How does an antibody grip a surface where carboxylates lie beside exposed hydrophobic side chains and loop backbone? Acids need polar partners to replace the water they lose, while oily patches need close-fitting cover. This problem is posed by a site on a bacterial phospholipid-binding protein of the PBP family, and the binder here is an antibody Fv. All structures and binding effects below are model predictions, not experimental findings.

Target: MQIKSRSFNNEDRIPTRYTCDGEDINPPLDITDIPEEAETLALIMDDPDAPNGTWVHWLIWNIPVINQGFSIDEGVEPADAVYGTNDFDKLEYGGPCPPFGTHRYFFKVYALDRELDLEEGSTKEDLMIEIEKYMIDRAQLIGKYSKK

Starting Fv: VH: QVQLTESGPGLVAPSQSLSITCTVSGFSLTKHAVHWVRQPPGKGLEWLVVIRRRDREFYNSALKSRLSISKDNSKSQVFLKMNSLQTDDTAMYYCARLSREVYWGQGTTLTVSS VL: DIELTQSPATLSVTPGDSVSLSCRASQSVYYFLHWYQQKSHESPRLLIKYAIILESGIPSRFSGSGSGTDFTLSINSVETEDFGMYFCQQTYPLPITFGGGTKLEIK

Structure prediction before any mutation:
């Protein structure tokens, strides 16, 4: 399984459009080579370089998998998915907004063999417990960002 | 078993307000979004609104100024309110789950007539 | 908002004929396109989910195909209970939108 963006390469700068300095919308993401046995995807975007430990930006699960590819267009939240509470206390994408320096933002995708029975608004910790039970593959994309 | 059941006033005069209740069973409103969809007689389906957990509401932009949605998780009820009713608001009103598993209520008829 | 255009508006057939109904999206909805049947005075009945997946309890004469913007519902050997309205629905972005429908009627 692979995750890529049409807007930046792995370890490249995340365009300002997808950050707190721009429109603060999610970047486009393309996920390919999804295992045939996968039923759902989960996505975690986080920043391990934040001053007080890892900062969670985006949590999604129960994305339906029908074939070996899935795409999230920029600024789109799939209606069929379930959303968790990020560290901004929101159920939506929160873009890069590092207080200083260049931070790495990890877009982690997990292929799962079932739909999760997990309440909307659950945390990364709750989601990771379920991912560890049912994960069959994973992939990541890294973007970097610094404020001016 | 998952069920959704709509209840409403049936007949309402123009310029009045509508309140329709969707009562759900077999699932929790804390885990699943509920949608409202209407269908005027002999016409297609028009999506109105979704309510999700934690103030996540999304309204049909054409009707947004007249619609409000709320829920009571402990009573397993979703409430649709529509203000300033007109005769073209006459329709069947459905509540539904429109996710990986799909469930529709039976619908409730609203007639707006003087 | 994503517009779903269904064609034809009406399709008149004899039982035993095979038919195809078209749904075109104004923008890609990937595989997030679903097909419903609706008979008079009934709630919509899901037939096909995610473009190609037959819903449990739906006869195998129904099938779906397509992705992106162009989708087809096929009925192999139409039966008398198949007459009615057919709608497509997309669930990719909000707002959720529906097609205008195709009426399948007896010739």
């Amino acid at each position: 399984m692979q995750i890529k963006s049409r807007s930046f390469n792995n370890e490249d700068r995340i365009p300002t459009r997808y950050t707190c300095d721009g429109e603060d919308i999610n970047p486009p993401l393309d996920i390919t080579d999804i295992p045939e046995e996968a039923e759902t995807l989960a996505l975690i975007m986080d920043d391990p370089d934040a001053p007080n430990g890892t900062w969670v930006h985006w949590l999604i699960w129960n994305i339906p998998v029908i074939n070996q590819g899935f795409s999230i267009d920029e600024g789109v939240e799939p209606a069929d998915a379930v959303y968790g509470t990020n560290d901004f206390d929101k159920l939506e994408y929160g873009g890069p907004c590092p207080p200083f320096g260049t931070h790495r933002y990890f877009f982690k995708v997990y292929a799962l063999d079932r739909e999760l029975d997990l309440e909307e608004g659950s945390t990364k910790e709750d989601l990771m417990i379920e991912i560890e039970k049912y994960m069959i593959d994973r992939a990541q994309l890294i973007g970097k960002y610094s404020k001016k | 078993q998952v069920q959704l059941t709509e209840s409403g006033p049936g007949l309402v005069a123009p310029s009045q307000s509508l309140s329709i209740t969707c009562t759900v069973s077999g699932f929790s409103l804390t885990k699943h979004a509920v949608h409202w969809v209407r269908q005027p007689p002999g016409k297609g389906l028009e999506w109105l609104v979704v309510i999700r957990r934690r103030d996540r509401e999304f309204y049909n932009s054409a009707l947004k100024s007249r619609l409000s949605i709320s829920k009571d998780n402990s009573k397993s009820q979703v409430f649709l309110k529509m203000n300033s009713l007109q005769t073209d608001d006459t329709a069947m009103y459905y509540c539904a789950r429109l996710s990986r598993e799909v469930y529709w209520g039976q619908g409730t008829t609203l007639t707006v007539s003087s | 908002d994503i517009e779903l255009t269904q064609s034809p508006a009406t399709l008149s057939v004899t039982p035993g004929d095979s038919v195809s109904l078209s749904c075109r999206a104004s923008q890609s909805v990937y595989y997030f396109l679903h097909w419903y049947q609706q008979k008079s005075h009934e709630s919509p009945r899901l037939l096909i989910k995610y473009a190609i997946i037959l819903e449990s309890g739906i006869p195998s004469r129904f099938s779906g195909s397509g992705s992106g913007t162009d989708f087809t519902l096929s009925i192999n050997s139409v039966e008398t209970e198949d007459f009615g309205m057919y709608f497509c629905q997309q669930t990719y972005p909000l707002p959720i939108t529906f097609g205008g429908g195709t009426k399948l009627e007896i010739k």

Binder residues are marked HC (heavy chain) or LC (light chain), and unmarked residues belong to the target. Numbering runs sequentially along each chain shown. Each mutant is built on and compared with the parent, the best design so far.

At the outset, basic HC side chains face the acids E77, D117, E119 and E120. LC aromatics cover P64, I66 and F70, and hydrogen-bond to D73, D80 and the target's backbone.

Q: What does HC R53→K + HC R56→Q + HC R100→L + LC Y30→D do to the starting design?

A: The mutant is expected to be a much weaker binder, and is dropped. It cannot be placed reliably on the target, so only the old contacts offer clues. In CDR-H2, HC R53 forms a salt bridge with E119 and HC R56 one with E77. HC R100, in CDR-H3, hydrogen-bonds to the backbone of E39, and LC Y30, in CDR-L1, to D73. Removing positive charge while putting an aspartate next to D73 probably suits this acidic surface poorly, though no single mutation can be blamed.

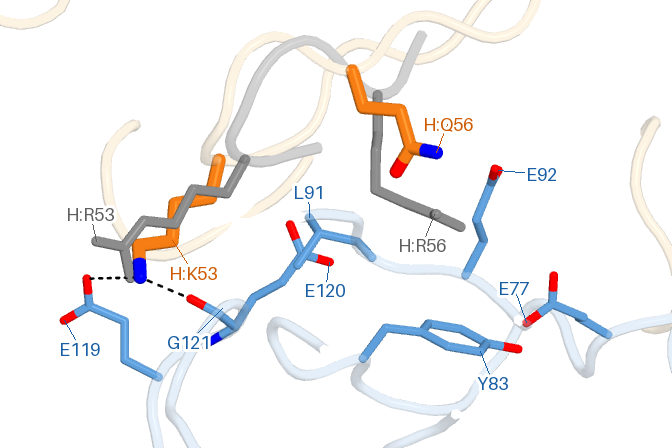
HC R53→K and HC R56→Q near E77, L91, E119 and E120, with old side chains in gray, new ones in orange and target residues in blue. These views use one predicted model apiece and draw its polar contacts as dashes; only those that persist from model to model count as bonds in the text.

Q: What about LC F32→Y + LC Y50→W, which keeps both positions aromatic?

A: A much weaker binder is expected, again without a trustworthy pose, so the parent stays. LC F32 in CDR-L1 lies against P64, F70 and D80. LC Y50 in CDR-L2 covers P64 and I66 and hydrogen-bonds to D80. Both replacements are larger, and tryptophan lacks the tyrosine hydroxyl, so crowding or a lost bond to D80 may be responsible.

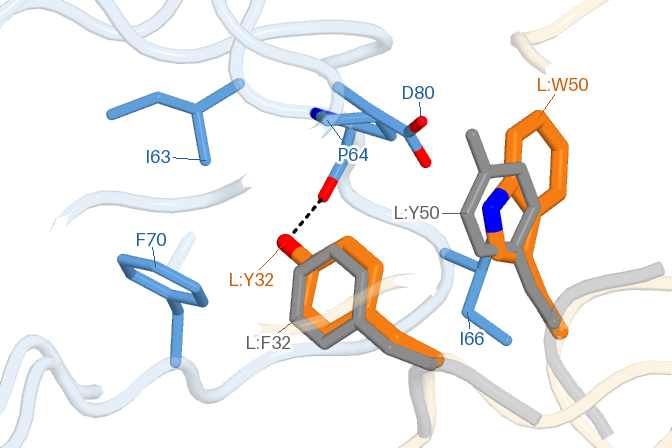
LC F32→Y and LC Y50→W beside P64, I66, F70 and D80.

Q: How does HC K31→R + HC R54→A + HC S99→M + LC I53→V fare?

A: This one is expected to be a stronger binder and becomes the parent. In CDR-H1, HC R31 keeps the lysine's salt bridge to D117 and its contact with E119. HC A54 gives up the arginine's hydrogen bond to T85 and most of its contact with L91. In CDR-H3, where serine only grazed D80, HC M99 rests against A79 and D80. LC V53 draws back from I66, and the unchanged LC Y92 gains contact with P78 as LC T91 loses its bond to D80. The methionine's longer reach plausibly fills a gap, but the four mutations cannot be separated.

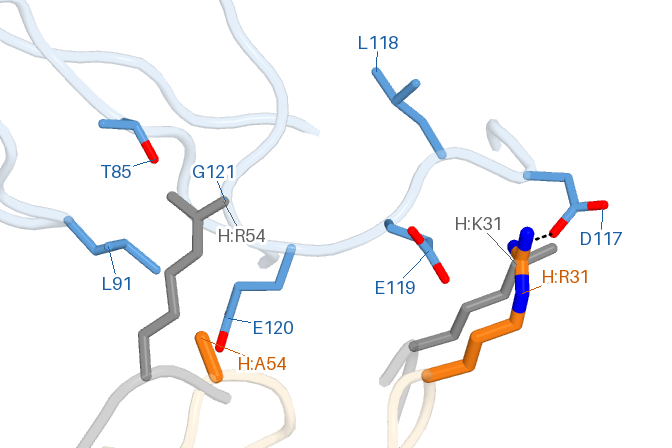
HC K31→R and HC R54→A with T85, L91, D117, E119 and E120.

Q: What follows from HC F58→S + LC Y92→R?

A: The expectation is a far weaker binder, with no reliable placement, and neither mutation is kept. HC F58 only brushes E77. LC Y92, in CDR-L3, does much more: its ring lies against F70, V76 and P78, its hydroxyl bonds to the backbone of S71 and D73, and its own backbone pairs with that of A79. A flexible, charged arginine seems a poor match for this partly hydrophobic niche, although losing the HC ring could matter too.

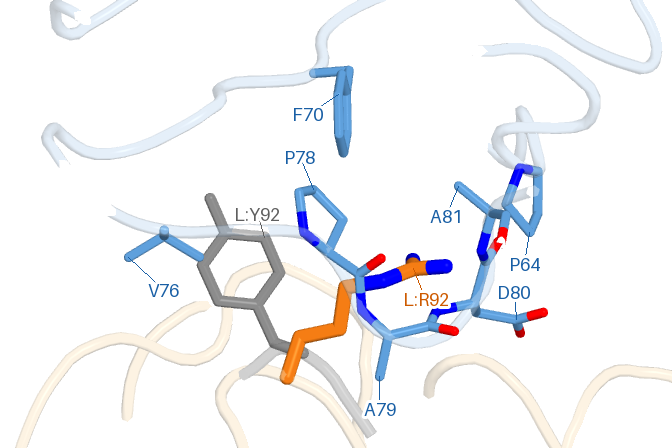
LC Y92→R, overlaid on the parent's pose, among F70, V76, P78 and A79.

Q: What is the effect of HC R52→L + HC R56→Y + HC R100→L + LC Y31→F?

A: It is expected to be a much weaker binder and is set aside, its pose uncertain. In the parent, HC R52 bridges to E120, leans on Y83 and bonds to the backbone of A79 and A81. HC R56 pairs with E77, HC R100 now pairs with E115, and LC Y31 hydrogen-bonds to the backbone of P64. The replacements cannot form salt bridges, and phenylalanine has no hydroxyl, so the loss of polar partners across the site is a likely cause.

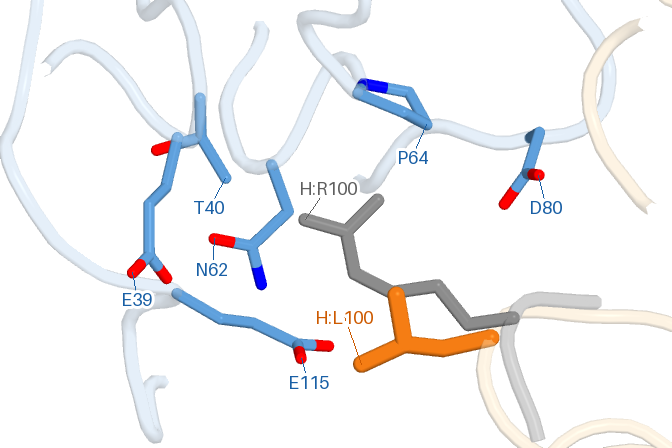
HC R100→L, superimposed on the parent's pose, near N62, P64 and E115.

Q: And two glutamines, HC R53→Q + LC T91→Q?

A: Together they are expected to give a stronger binder, and both pass into the new parent. HC Q53 stays against E120 but forfeits the salt bridge the arginine made there in the parent. In CDR-L3, where threonine hardly reached A79 and D80, LC Q91 contacts D80 and hydrogen-bonds to it. LC Y92 also settles against D73, while HC R56 loses its bond to the L91 backbone. An amide long enough to reach D80 may account for the gain, though it is not tested alone. Evidently this design can spare the charge at HC 53.

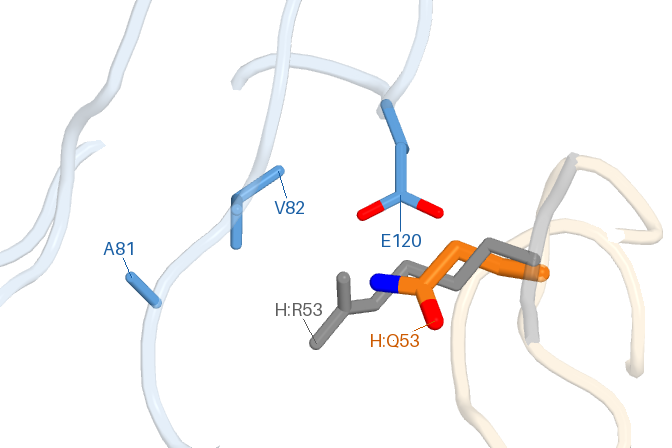
HC R53→Q next to A81, V82 and E120.

Q: What does LC L94→Y do alone?

A: This mutant is expected to be a stronger binder, so it takes over as parent. Leucine and tyrosine at this CDR-L3 position both lie against A79. Elsewhere HC R56 regains its bond to the L91 backbone, and LC Q91 sits less closely against D80 while keeping its hydrogen bond. The gain belongs to this mutation, but the contacts do not clearly explain it. A broad ring may simply cover the small alanine better.

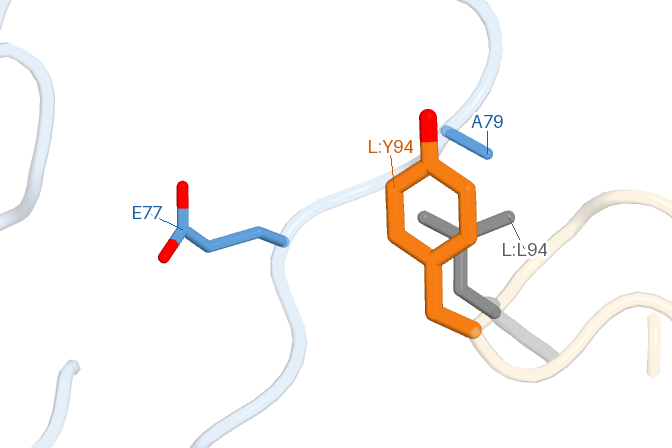
LC L94→Y beside E77 and A79.

Q: How does HC R31→V + HC A54→Y + LC F32→V + LC Y92→M compare?

A: It is expected to be a far weaker binder, and the parent stands. HC V31 loses the arginine's salt bridges to D117 and E119. LC V32 leaves P64 and scarcely reaches F70 or D80. LC M92 touches F70 and P78 and keeps the backbone pairing with A79, but cannot bond to S71 or D73. HC Y54 adds contact with L91 and G121, which apparently cannot offset the combined losses.

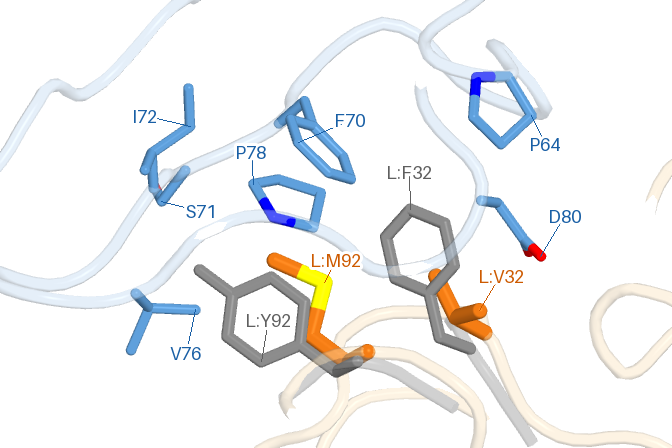
LC Y92→M and LC F32→V with P64, F70, S71, V76, P78 and D80.

Q: What comes of HC R31→I + HC R52→H + HC R100→L + LC V53→I?

A: A much weaker binder is the expected result, and nothing is carried forward. HC I31 makes no lasting contact. HC H52 hydrogen-bonds to E120 but loses the salt bridge and the links to A79, A81 and Y83. HC L100 only skims E115, whereas the arginine paired with it, bonded to the N62 backbone and lay against P64. LC I53, like valine, is marginal at I66. Stripping arginines from several acids at once is the probable cause.

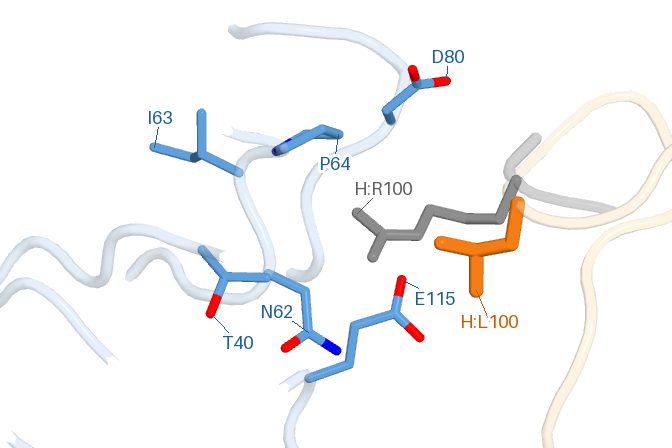
HC R100→L with N62, P64, D80 and E115.

Q: What happens with LC Y92→N by itself?

A: The mutant is expected to be a weaker binder, so tyrosine stays. Asparagine is polar but short, and makes only glancing contact with V76, E77 and P78. The ring's cover is gone, along with the bonds to the backbone of S71, D73 and A79. Polarity without reach appears insufficient here.

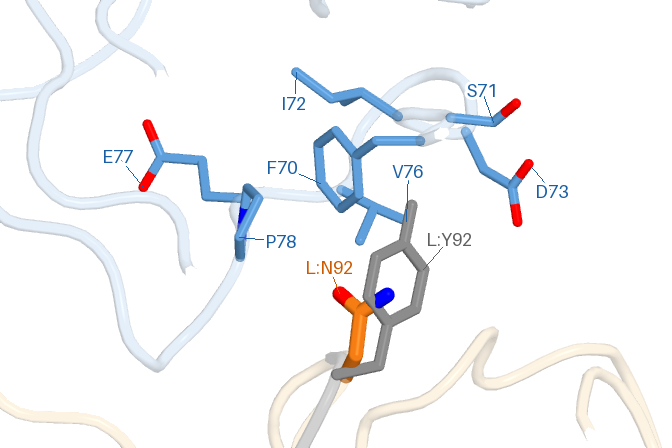
LC Y92→N near S71, D73, V76, E77 and P78.

Q: And LC Y92→W?

A: Tryptophan is expected to make a much weaker binder and is not kept. It lies against F70, I72, V76 and P78 and preserves the backbone pairing with A79, yet loses the bonds to S71 and D73. Hydrophobic contact therefore seems no substitute for a well-placed hydroxyl. The contacts do not show why it fares worse than asparagine, though its bulk may strain the fit.

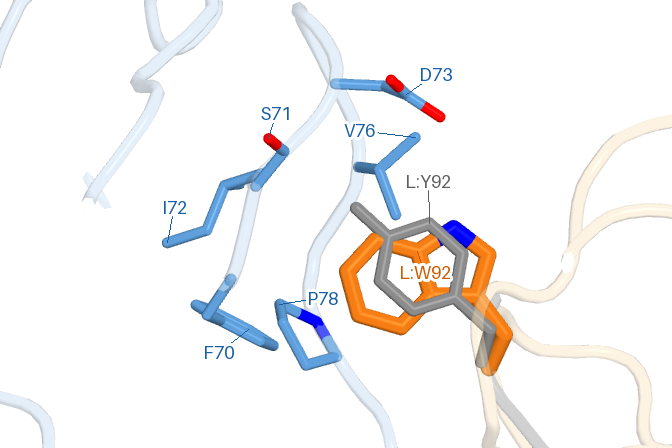
LC Y92→W among F70, S71, I72, D73, V76 and P78.

Q: What is the outcome of LC Y30→F + LC Y92→G?

A: This pair is expected to yield a weaker binder, leaving the parent in place. LC F30 loses the hydrogen bond to D73 and lies along G69, F70 and S71. LC G92 retains only the backbone pairing with A79. Neither position now bonds to the stretch from S71 to D73, which probably explains the decline.

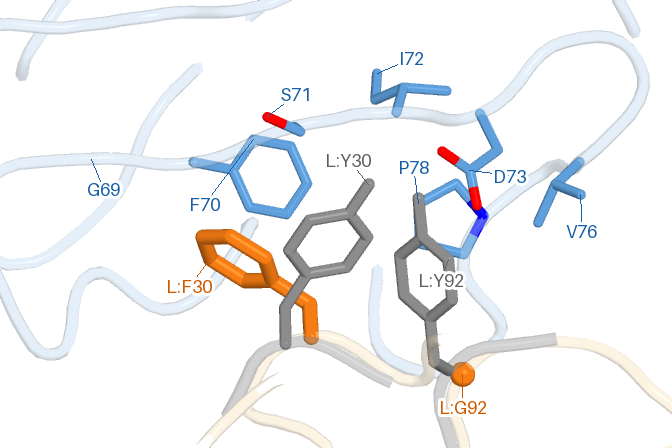
LC Y92→G and LC Y30→F with G69, F70, S71, D73, V76 and P78.

Q: What does LC I52→L change?

A: Expected binding is about the same, and the parent is retained. Isoleucine in CDR-L2 rests against I66, while leucine only brushes it. This contact seems to contribute little.

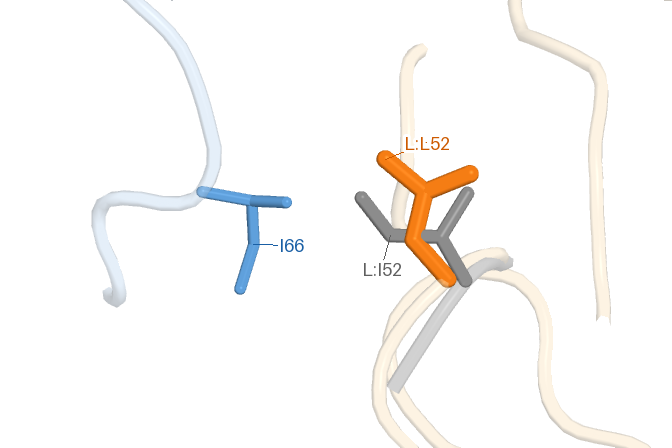
LC I52→L next to I66.

Q: How about LC P93→H?

A: The mutant is expected to be neither a stronger nor a weaker binder to any clear degree, so proline remains. Histidine in CDR-L3 meets V76 more fully, but LC Y92 loses contact with P78 and HC R56 its bond to the L91 backbone. These shifts may cancel.

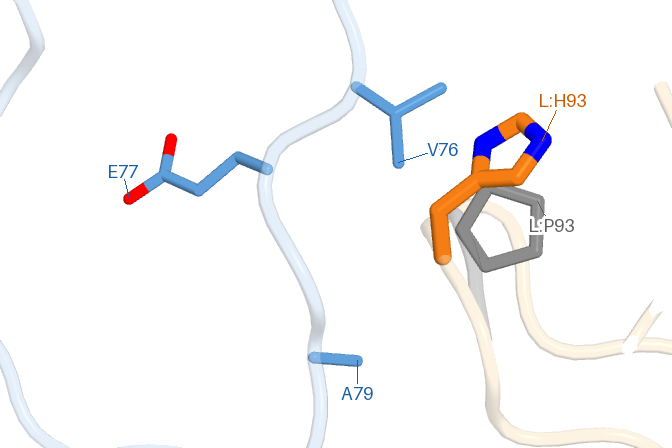
LC P93→H near V76, E77 and A79.

The best design is the parent established by LC L94→Y, which also carries HC K31→R + HC R53→Q + HC R54→A + HC S99→M + LC I53→V + LC T91→Q. It is expected to be a much stronger binder than the starting Fv, and its interface is predicted with confidence.

Final Fv: VH: QVQLTESGPGLVAPSQSLSITCTVSGFSLTRHAVHWVRQPPGKGLEWLVVIRQADREFYNSALKSRLSISKDNSKSQVFLKMNSLQTDDTAMYYCARLMREVYWGQGTTLTVSS VL: DIELTQSPATLSVTPGDSVSLSCRASQSVYYFLHWYQQKSHESPRLLIKYAIVLESGIPSRFSGSGSGTDFTLSINSVETEDFGMYFCQQQYPYPITFGGGTKLEIK

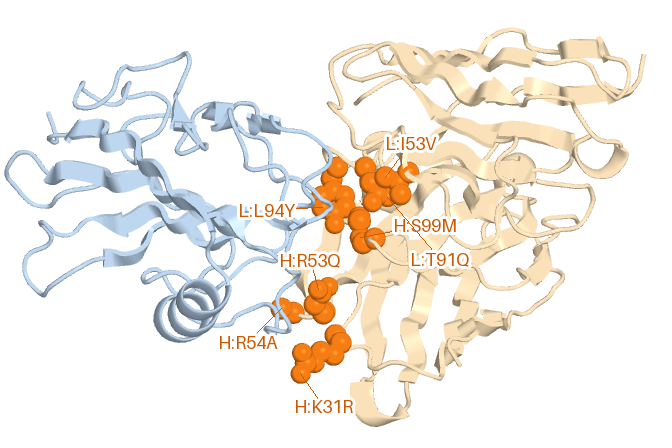
The whole final complex, with the target in pale blue, the binder in pale orange and side chains that differ from the start as orange spheres.

For this target, the predictions favor arginines facing the acids: HC R31 at D117 and E119, HC R52 at E120, HC R56 at E77 and HC R100 at E115. Their support comes from combined mutations, so their separate worth is uncertain. Charge is not needed everywhere, since glutamine and alanine serve at HC 53 and HC 54.

On the light chain, the clearest preference is tyrosine at LC 92, with its ring against V76 and P78 and its hydroxyl reaching the backbone of S71 and D73. Tyrosine also improves on leucine at LC 94, beside A79. The favored design keeps LC Y30 bonded to D73 and LC Y31, LC F32 and LC Y50 over the patch of P64, I66 and F70. It surrounds D80 with hydrogen bonds from LC Y50 and LC Q91 and contact from HC M99. LC 52 and LC 93 tolerate the substitutions tried. The predictions argue against neutralizing several acid-facing arginines together, enlarging LC F32 and LC Y50 together, and trading LC Y92 for either a shorter side chain or a bulkier ring.